# Designing a nanobody against a bacterial stress-response A/B barrel protein

The target is a bacterial stress-response A/B barrel domain-containing protein: MVRIKLILPAPKEIPMIKHIVMFKLKDKNKENIEKVVEALKTLEGNIDVLRSTEIGVNFTESERSYDIVLITEFDNRDALNVYGPHPKHVPVVETVRSLCSVSVVVDYET

The starting nanobody, numbered sequentially rather than by an antibody scheme, is: QVQLQESGGGLVQAGGSLRLSCAASGRTFSEYAMAWFRQTPGKEREFVAAISRSGGATLYADSVKGRLTISRGNAKNTVSLQMNVLKPDDTAVYYCAAFLNVFDGADFYWGQGTQVTVSS

Backbone model:
Amino acid sequence: MVRIKLILPAPKEIPMIKHIVMFKLKDKNKENIEKVVEALKTLEGNIDVLRSTEIGVNFTESERSYDIVLITEFDNRDALNVYGPHPKHVPVVETVRSLCSVSVVVDYET
Amino acid sequence: QVQLQESGGGLVQAGGSLRLSCAASGRTFSEYAMAWFRQTPGKEREFVAAISRSGGATLYADSVKGRLTISRGNAKNTVSLQMNVLKPDDTAVYYCAAFLNVFDGADFYWGQGTQVTVSS
């Protein structure tokens, strides 16, 4: 009799919140892209509740494309919520608002 | 839209305590992270403390950590700042703020402010 070995998935790790923001620049050029990216980089390692950051610059031009993505992770919804008014985050919001015409957000649990 | 009104400011001796309160009216108080900022003449507003909508997370500026405590009562639509061991450097106008979306036209709703003066 052949015994089938059942491989159970590993227990799910601690649930995380993904906060994903995509930006479209008012005036898309290399200098302005760099300014936005540099502002977003100031978030890294400066906000206790912010577990990780990833910043991407779009390379595909199309009508549906955005220019820059910020991908962030938080332990829970309270952490994401308090990130908003954080003193290291607020100046970044101001810079992004000055350079970008649109941002869109998706928040989800992983 | 939310309207915010601070109270509890005043004159206090160094080492003393004050409790600031912020009453919110309008919809959805429980949906906002709340914060306290302060401002002295000639300087930009300075972050003091923030609390998540549920109260499950708090943040403090380093200059106030261990001395000031933010709390909220969602049933009463209030946020409070307990201020202990006050120093002359804590003298400022204190503002309650509700945090909003980045692109809704404002990132905070602001109260009118309440003066705190700490005498030596």

Every structure and every effect on binding described here is computed, not measured.

## S52G

We begin in the binder's CDR2, where S52 hydrogen-bonds to target D78 and packs against D78 and N81. With the mutation S52G, the variant ranks lower than the starting design, which remains our reference. Glycine hardly reaches the target, and although the loop's backbone gains hydrogen bonds to D78, these apparently do not make up for the serine.

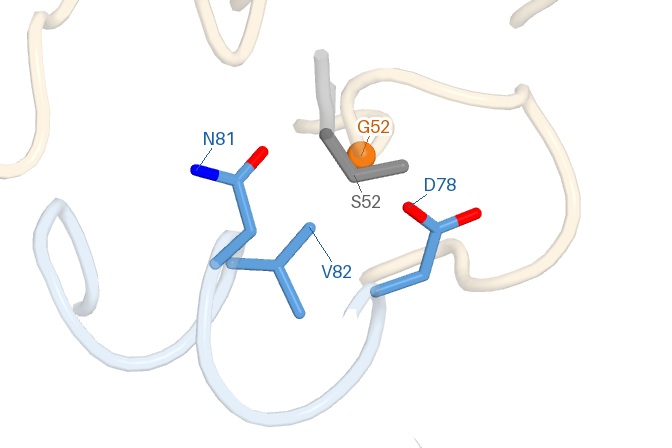
S52G beside target D78, N81 and V82, with the old side chain gray, the new one orange and target residues blue. The close-ups each come from a single predicted structure, whose polar contacts are dashed; the text counts only contacts that most of the models share.

## S54K

Binder S54 also hydrogen-bonds to target D78. Make it lysine, and predicted affinity is lower. You might expect a salt bridge, but the lysine only grazes D78, so a short polar side chain probably suits the distance better.

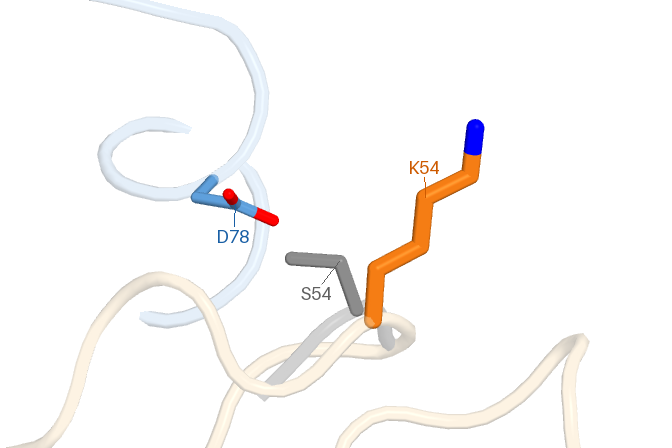
S54K beside target D78.

## S52D and F108T

This variant changes binder S52, at target D78 and N81, and CDR3's F108, which rests on target P85 and V90. It ranks far lower, with no reliable bound arrangement. Charge repulsion from D78 and the loss of aromatic packing are both plausible causes.

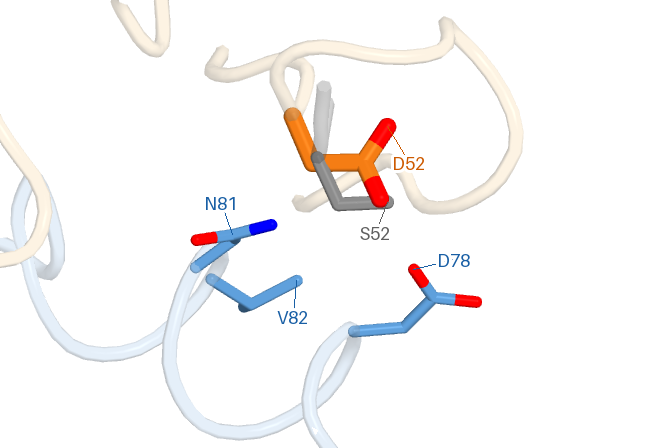
S52D with target D78, N81 and V82.

## S52T

S52T keeps the binder hydroxyl that meets target D78 and adds a methyl group. The variant comes out far behind in the prediction and finds no convincing placement. I infer that the space beside target D78 and N81 is too tight for a branched side chain.

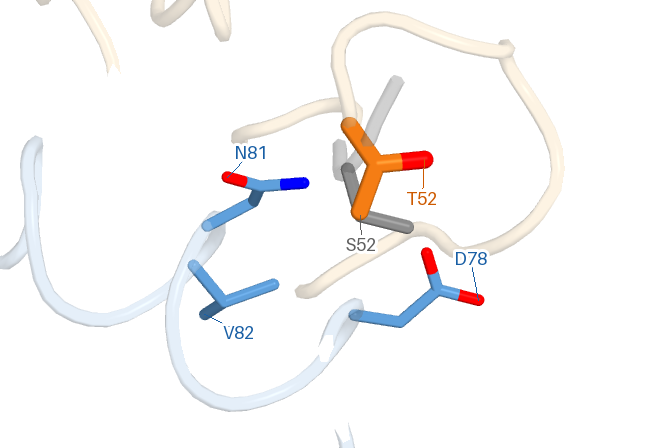
S52T with target D78, N81 and V82.

## L59W

Binder L59 lies against target V82 and H86. With tryptophan here, predicted affinity is much lower. The model cannot place the binder with confidence, perhaps because the large, rigid ring does not fit.

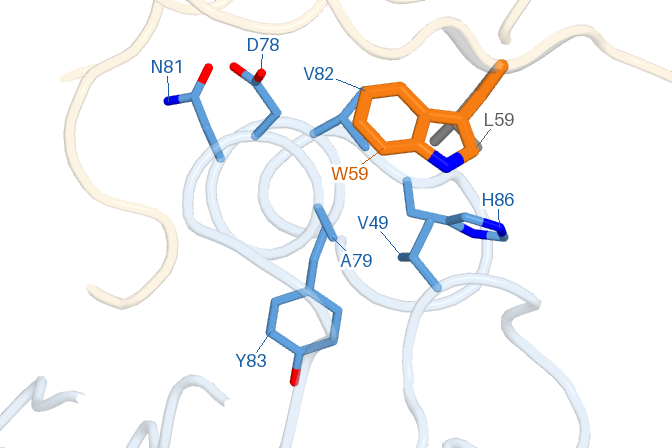
L59W, overlaid on the reference pose, with target residues including V82 and H86.

## A35W and A106E

Next come two binder alanines: A35 just brushes target P85, and A106 just brushes target R97. The pair of mutations is predicted to destabilize the complex severely, leaving its geometry uncertain. Tryptophan may crowd the proline, but the glutamate could also be responsible.

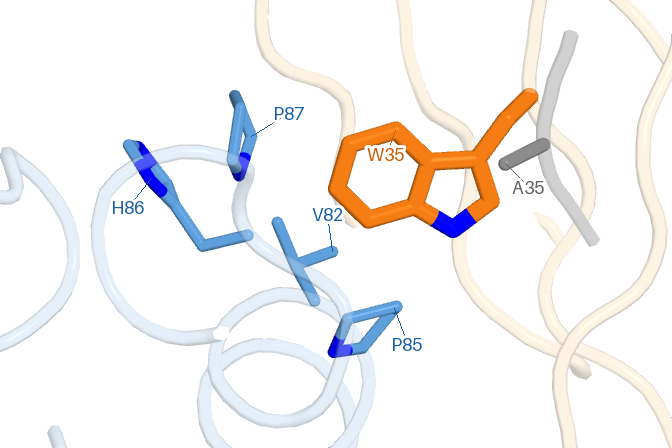
A35W with target V82, P85, H86 and P87.

## F99L and F108L

Two binder phenylalanines flank target P85, with F99 also touching target G84 and F108 touching V90. Turn both into leucine and the variant ranks far lower, without a trustworthy pose. Aromatic rings pack well on proline, so losing both may cost too much, though we cannot say which matters more.

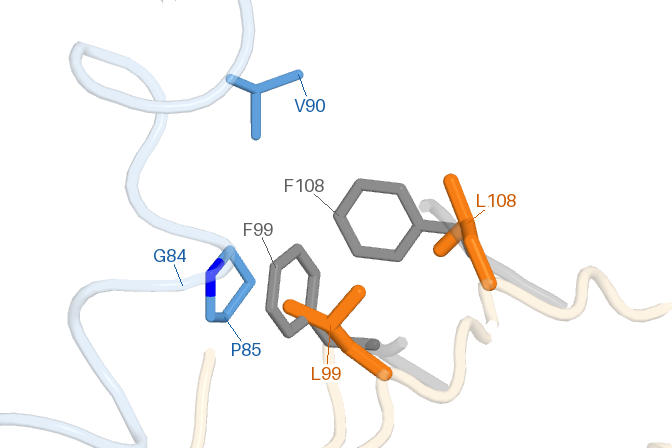
F99L and F108L, overlaid on the reference pose, with target G84, P85 and V90.

## Y32G and S52W

Here we change binder Y32, which only skims target N81, along with S52, the neighbor of target D78 and N81. The variant is predicted to bind far more weakly, and no dependable complex emerges. Tryptophan probably overfills position 52, while glycine may loosen CDR1. The starting design is still the reference.

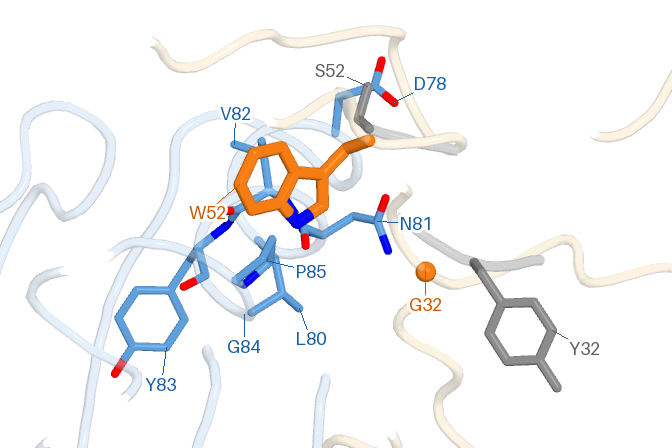
Y32G and S52W, overlaid on the reference pose, with target residues including D78, N81 and V82.

## A57M and F99V

Binder A57 touches target D78 and V82, while binder F99 covers target G84 and P85. This variant ranks higher and becomes the reference, so both mutations carry forward.

Methionine extends the packing to target A79, and valine keeps the contacts with G84 and P85, so a ring is not essential at 99. In CDR3, N101 gains a hydrogen bond to the backbone of target L80, and D104 now packs on target R97. Wider coverage of the target helix and a resettled CDR3 could each contribute.

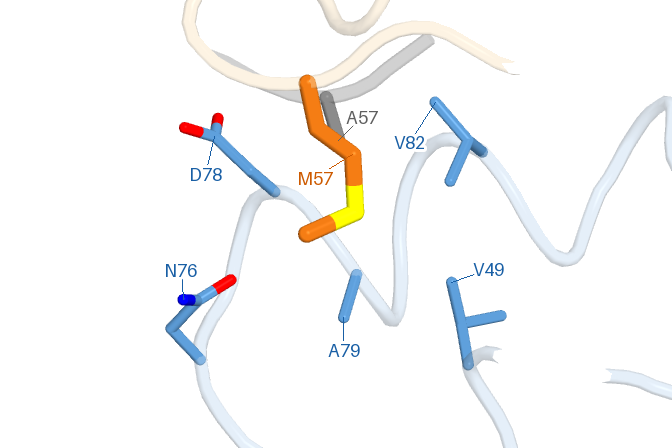
A57M with target V49, N76, D78, A79 and V82.

## F103A and D104F

Binder F103 packs on target S103 and V105, and its neighbor D104 forms a salt bridge with target R97. With both mutated, the design is predicted to bind more tightly, and we take it as the new reference.

In effect, the ring moves one position along. F104 lies against target V96, R97 and C100 through S103, with a backbone hydrogen bond to S103, while the backbone of binder A103 bonds to R97. This broad contact between helix and strand probably outweighs the lost salt bridge, though neither mutation is tested alone.

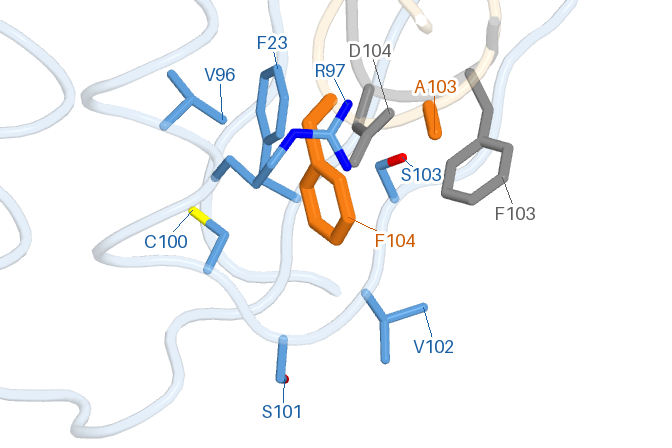
F103A and D104F with target F23, V96, R97 and C100 through S103.

## A50V

Binder A50 sits against target P85. With valine, the variant comes out behind in the prediction. Valine adds contact with target V82, but binder A33 loses its packing on P85 and its hydrogen bond to target N81, and binder L59 leaves target H86. The added bulk seems to push the neighbors away.

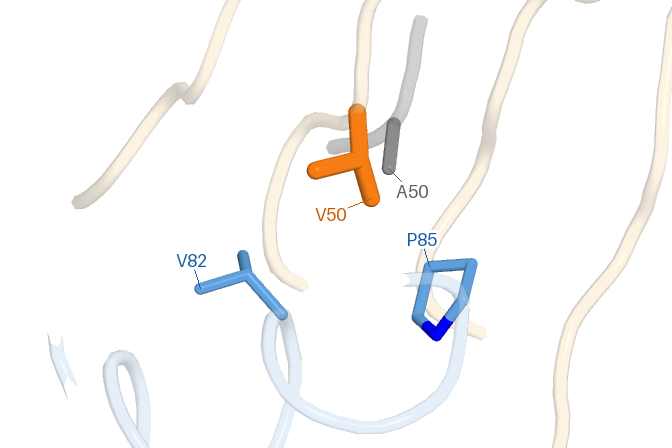
A50V with target V82 and P85.

## V102G

The binder's V102 makes only glancing contact with target S103 and V105. Replacing it with glycine leaves predicted affinity about the same, and the reference stands. Glycine has no lasting contact, which suggests the valine contributes little. Binder S52 also loses its hydrogen bond to target D78, so that bond alone may not explain why position 52 is so sensitive.

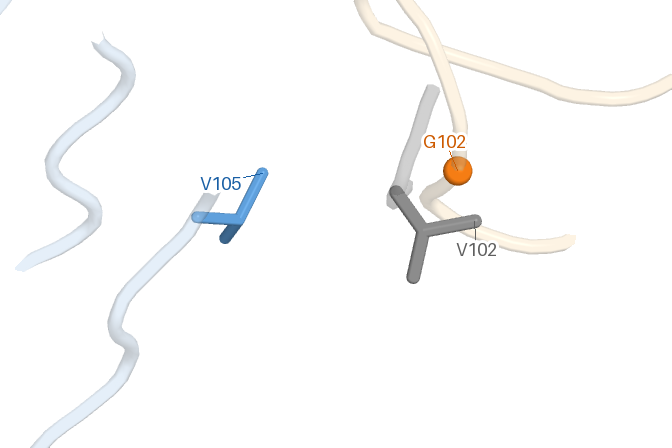
Binder V102G near target V105.

## S54N

We return to binder S54 and its hydrogen bond to target D78, this time with asparagine. The variant ranks about level and is not adopted. Asparagine keeps the bond, as a compact donor can. Nearby, binder S52 loses its bond to D78, while the backbone of binder E31 gains one to target N81.

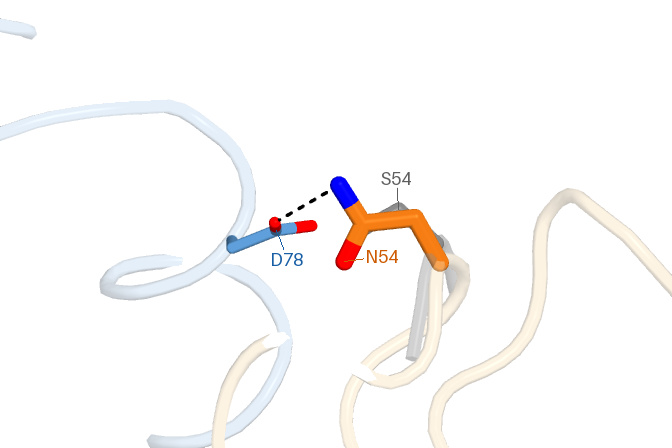
S54N beside target D78.

## F104K and D107L

Binder F104 spans the target patch from V96 to S103, and binder D107 forms a salt bridge with target R97. Together, these mutations are predicted to destabilize the complex. Lysine packs only on R97, bringing like charges together, and leucine scarcely reaches it. Either the lost packing or the lost salt bridge could account for the drop.

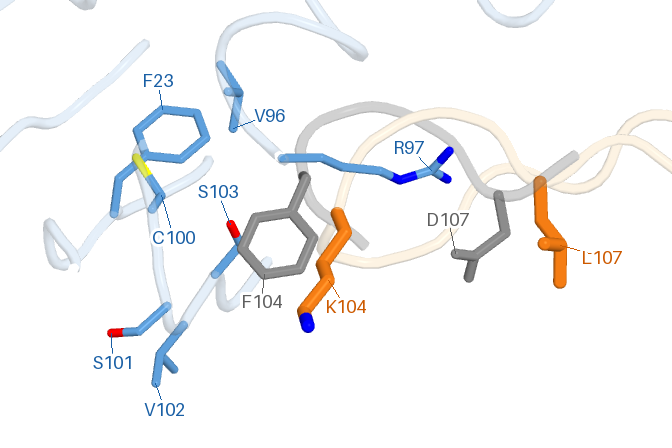
F104K and D107L with target F23, V96, R97 and C100 through S103.

## R53H

Binder R53 packs on target N81 and hydrogen-bonds to it through the backbone. With histidine, predicted affinity is higher, and this variant becomes the reference. Histidine keeps both contacts and adds a hydrogen bond to target D78, while the backbone of binder E31 bonds to N81. The shorter side chain appears better placed to reach the aspartate.

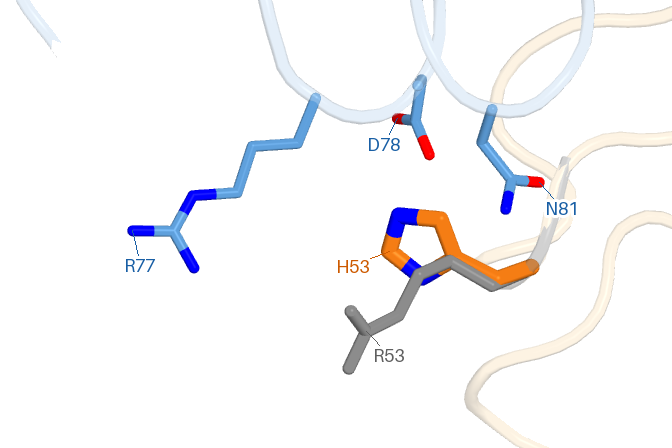
R53H with target R77, D78 and N81.

## A35S and S52H

In this reference, binder A35 packs on target P85, and binder S52 bonds to target D78 and packs on N81. The double mutation ranks far lower and yields no credible binding geometry. Histidine may be too large for 52, in keeping with the other substitutions there, but a polar serine against the proline could also hurt.

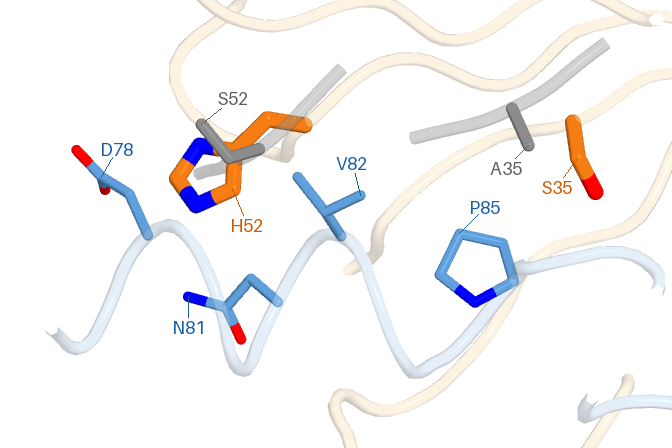
A35S and S52H with target D78, N81, V82 and P85.

## S54T and F104Y

Now we change binder S54, at target D78, and binder F104, on the patch around target V96 and V102. The prediction is essentially unchanged, so we keep the reference. Threonine preserves the bond to D78. Tyrosine retains the ring's packing and bonds to the backbone of target S101, but binder A103 loses its bond to target R97, which may offset the gain.

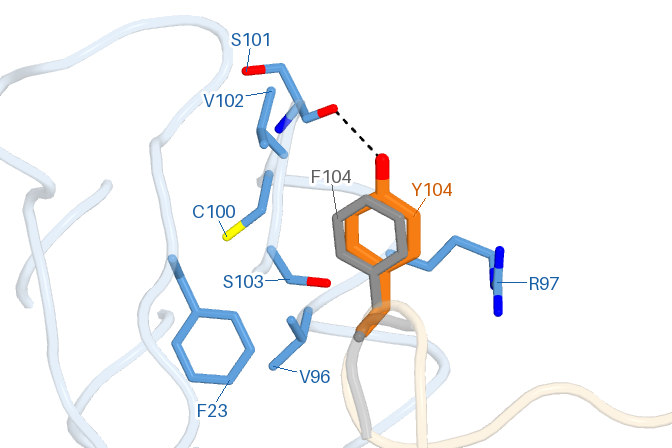
F104Y with target F23, V96, R97 and C100 through S103.

## L59R and F104Y

This time the same mutation of binder F104 accompanies one at L59, which packs on target V82 and H86. The variant comes out roughly even, and neither mutation is kept. Tyrosine behaves as before. Arginine trades leucine's packing for a salt bridge with target D48, and binder M57 loses a contact it has in the reference with target V49. A flexible side chain seems tolerable at 59 where rigid tryptophan is not.

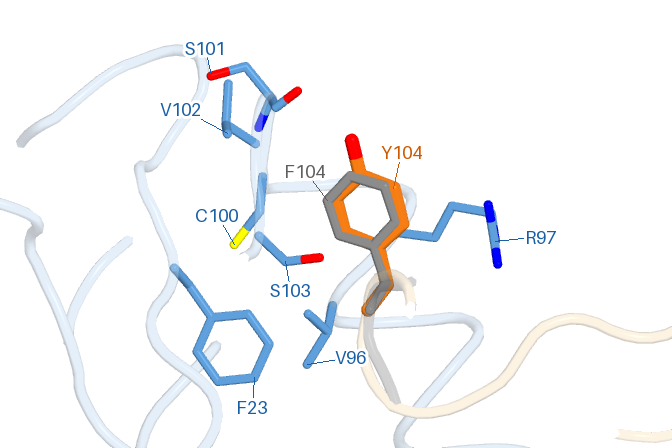
F104Y with target residues including V96, R97, S101 and V102.

## I51F and M57R

Binder I51 lightly touches target N81 and V82, while binder M57 packs on target V49, D78, A79 and V82. This variant is predicted to bind more weakly. Phenylalanine adds no real contact, arginine gives up A79, and binder H53 loses its bond to D78 and its packing on N81. A charge may suit this largely nonpolar spot poorly, or the new ring may shift CDR2.

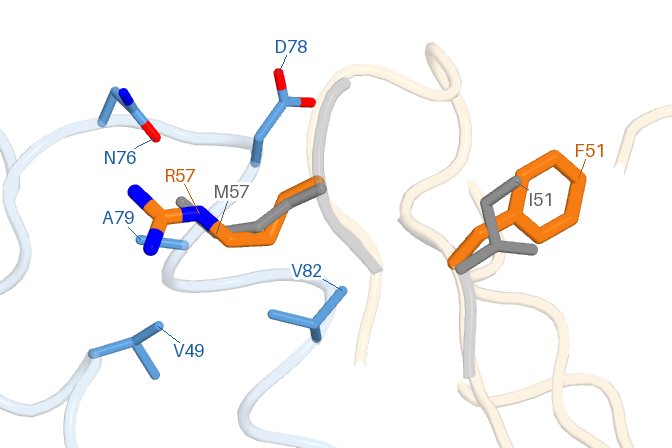
I51F and M57R with target V49, N76, D78, A79 and V82.

## What this target wants

The best design carries R53H, A57M, F99V, F103A and D104F. It ranks far higher than the start, and its interface is predicted with confidence.

Its sequence is: QVQLQESGGGLVQAGGSLRLSCAASGRTFSEYAMAWFRQTPGKEREFVAAISHSGGMTLYADSVKGRLTISRGNAKNTVSLQMNVLKPDDTAVYYCAAVLNVAFGADFYWGQGTQVTVSS

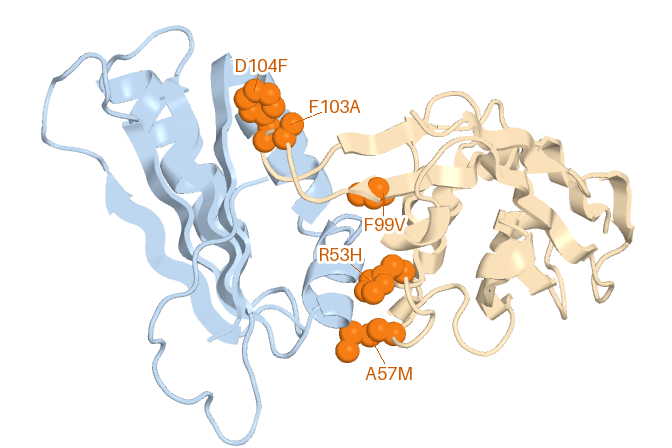
The final complex, with the target pale blue, the binder pale orange and the side chains that differ from the start as orange spheres.

Around target D78 and N81, the predictions favor compact hydrogen-bonding side chains on the binder: serine at 52, histidine at 53, and serine, asparagine or threonine at 54. Beside them, they favor methionine at 57 across target V49, A79 and V82, with leucine or arginine acceptable at 59.

Around target P85, they favor a close nonpolar fit, supplied by the binder's alanines at 33, 35 and 50, valine at 99, and phenylalanines at 47 and 108. At target V96 through S103, they favor phenylalanine or tyrosine at binder 104, with alanine at 103 and aspartate at 107 paired with target R97. Several of these preferences rest on paired mutations or on contacts alone.

The predictions argue against replacing binder S52, adding bulk at 50, and using lysine at 54 or tryptophan at 59. With less certainty, they also disfavor changing A35, removing the ring at 108, and putting positive charge at 57 or 104.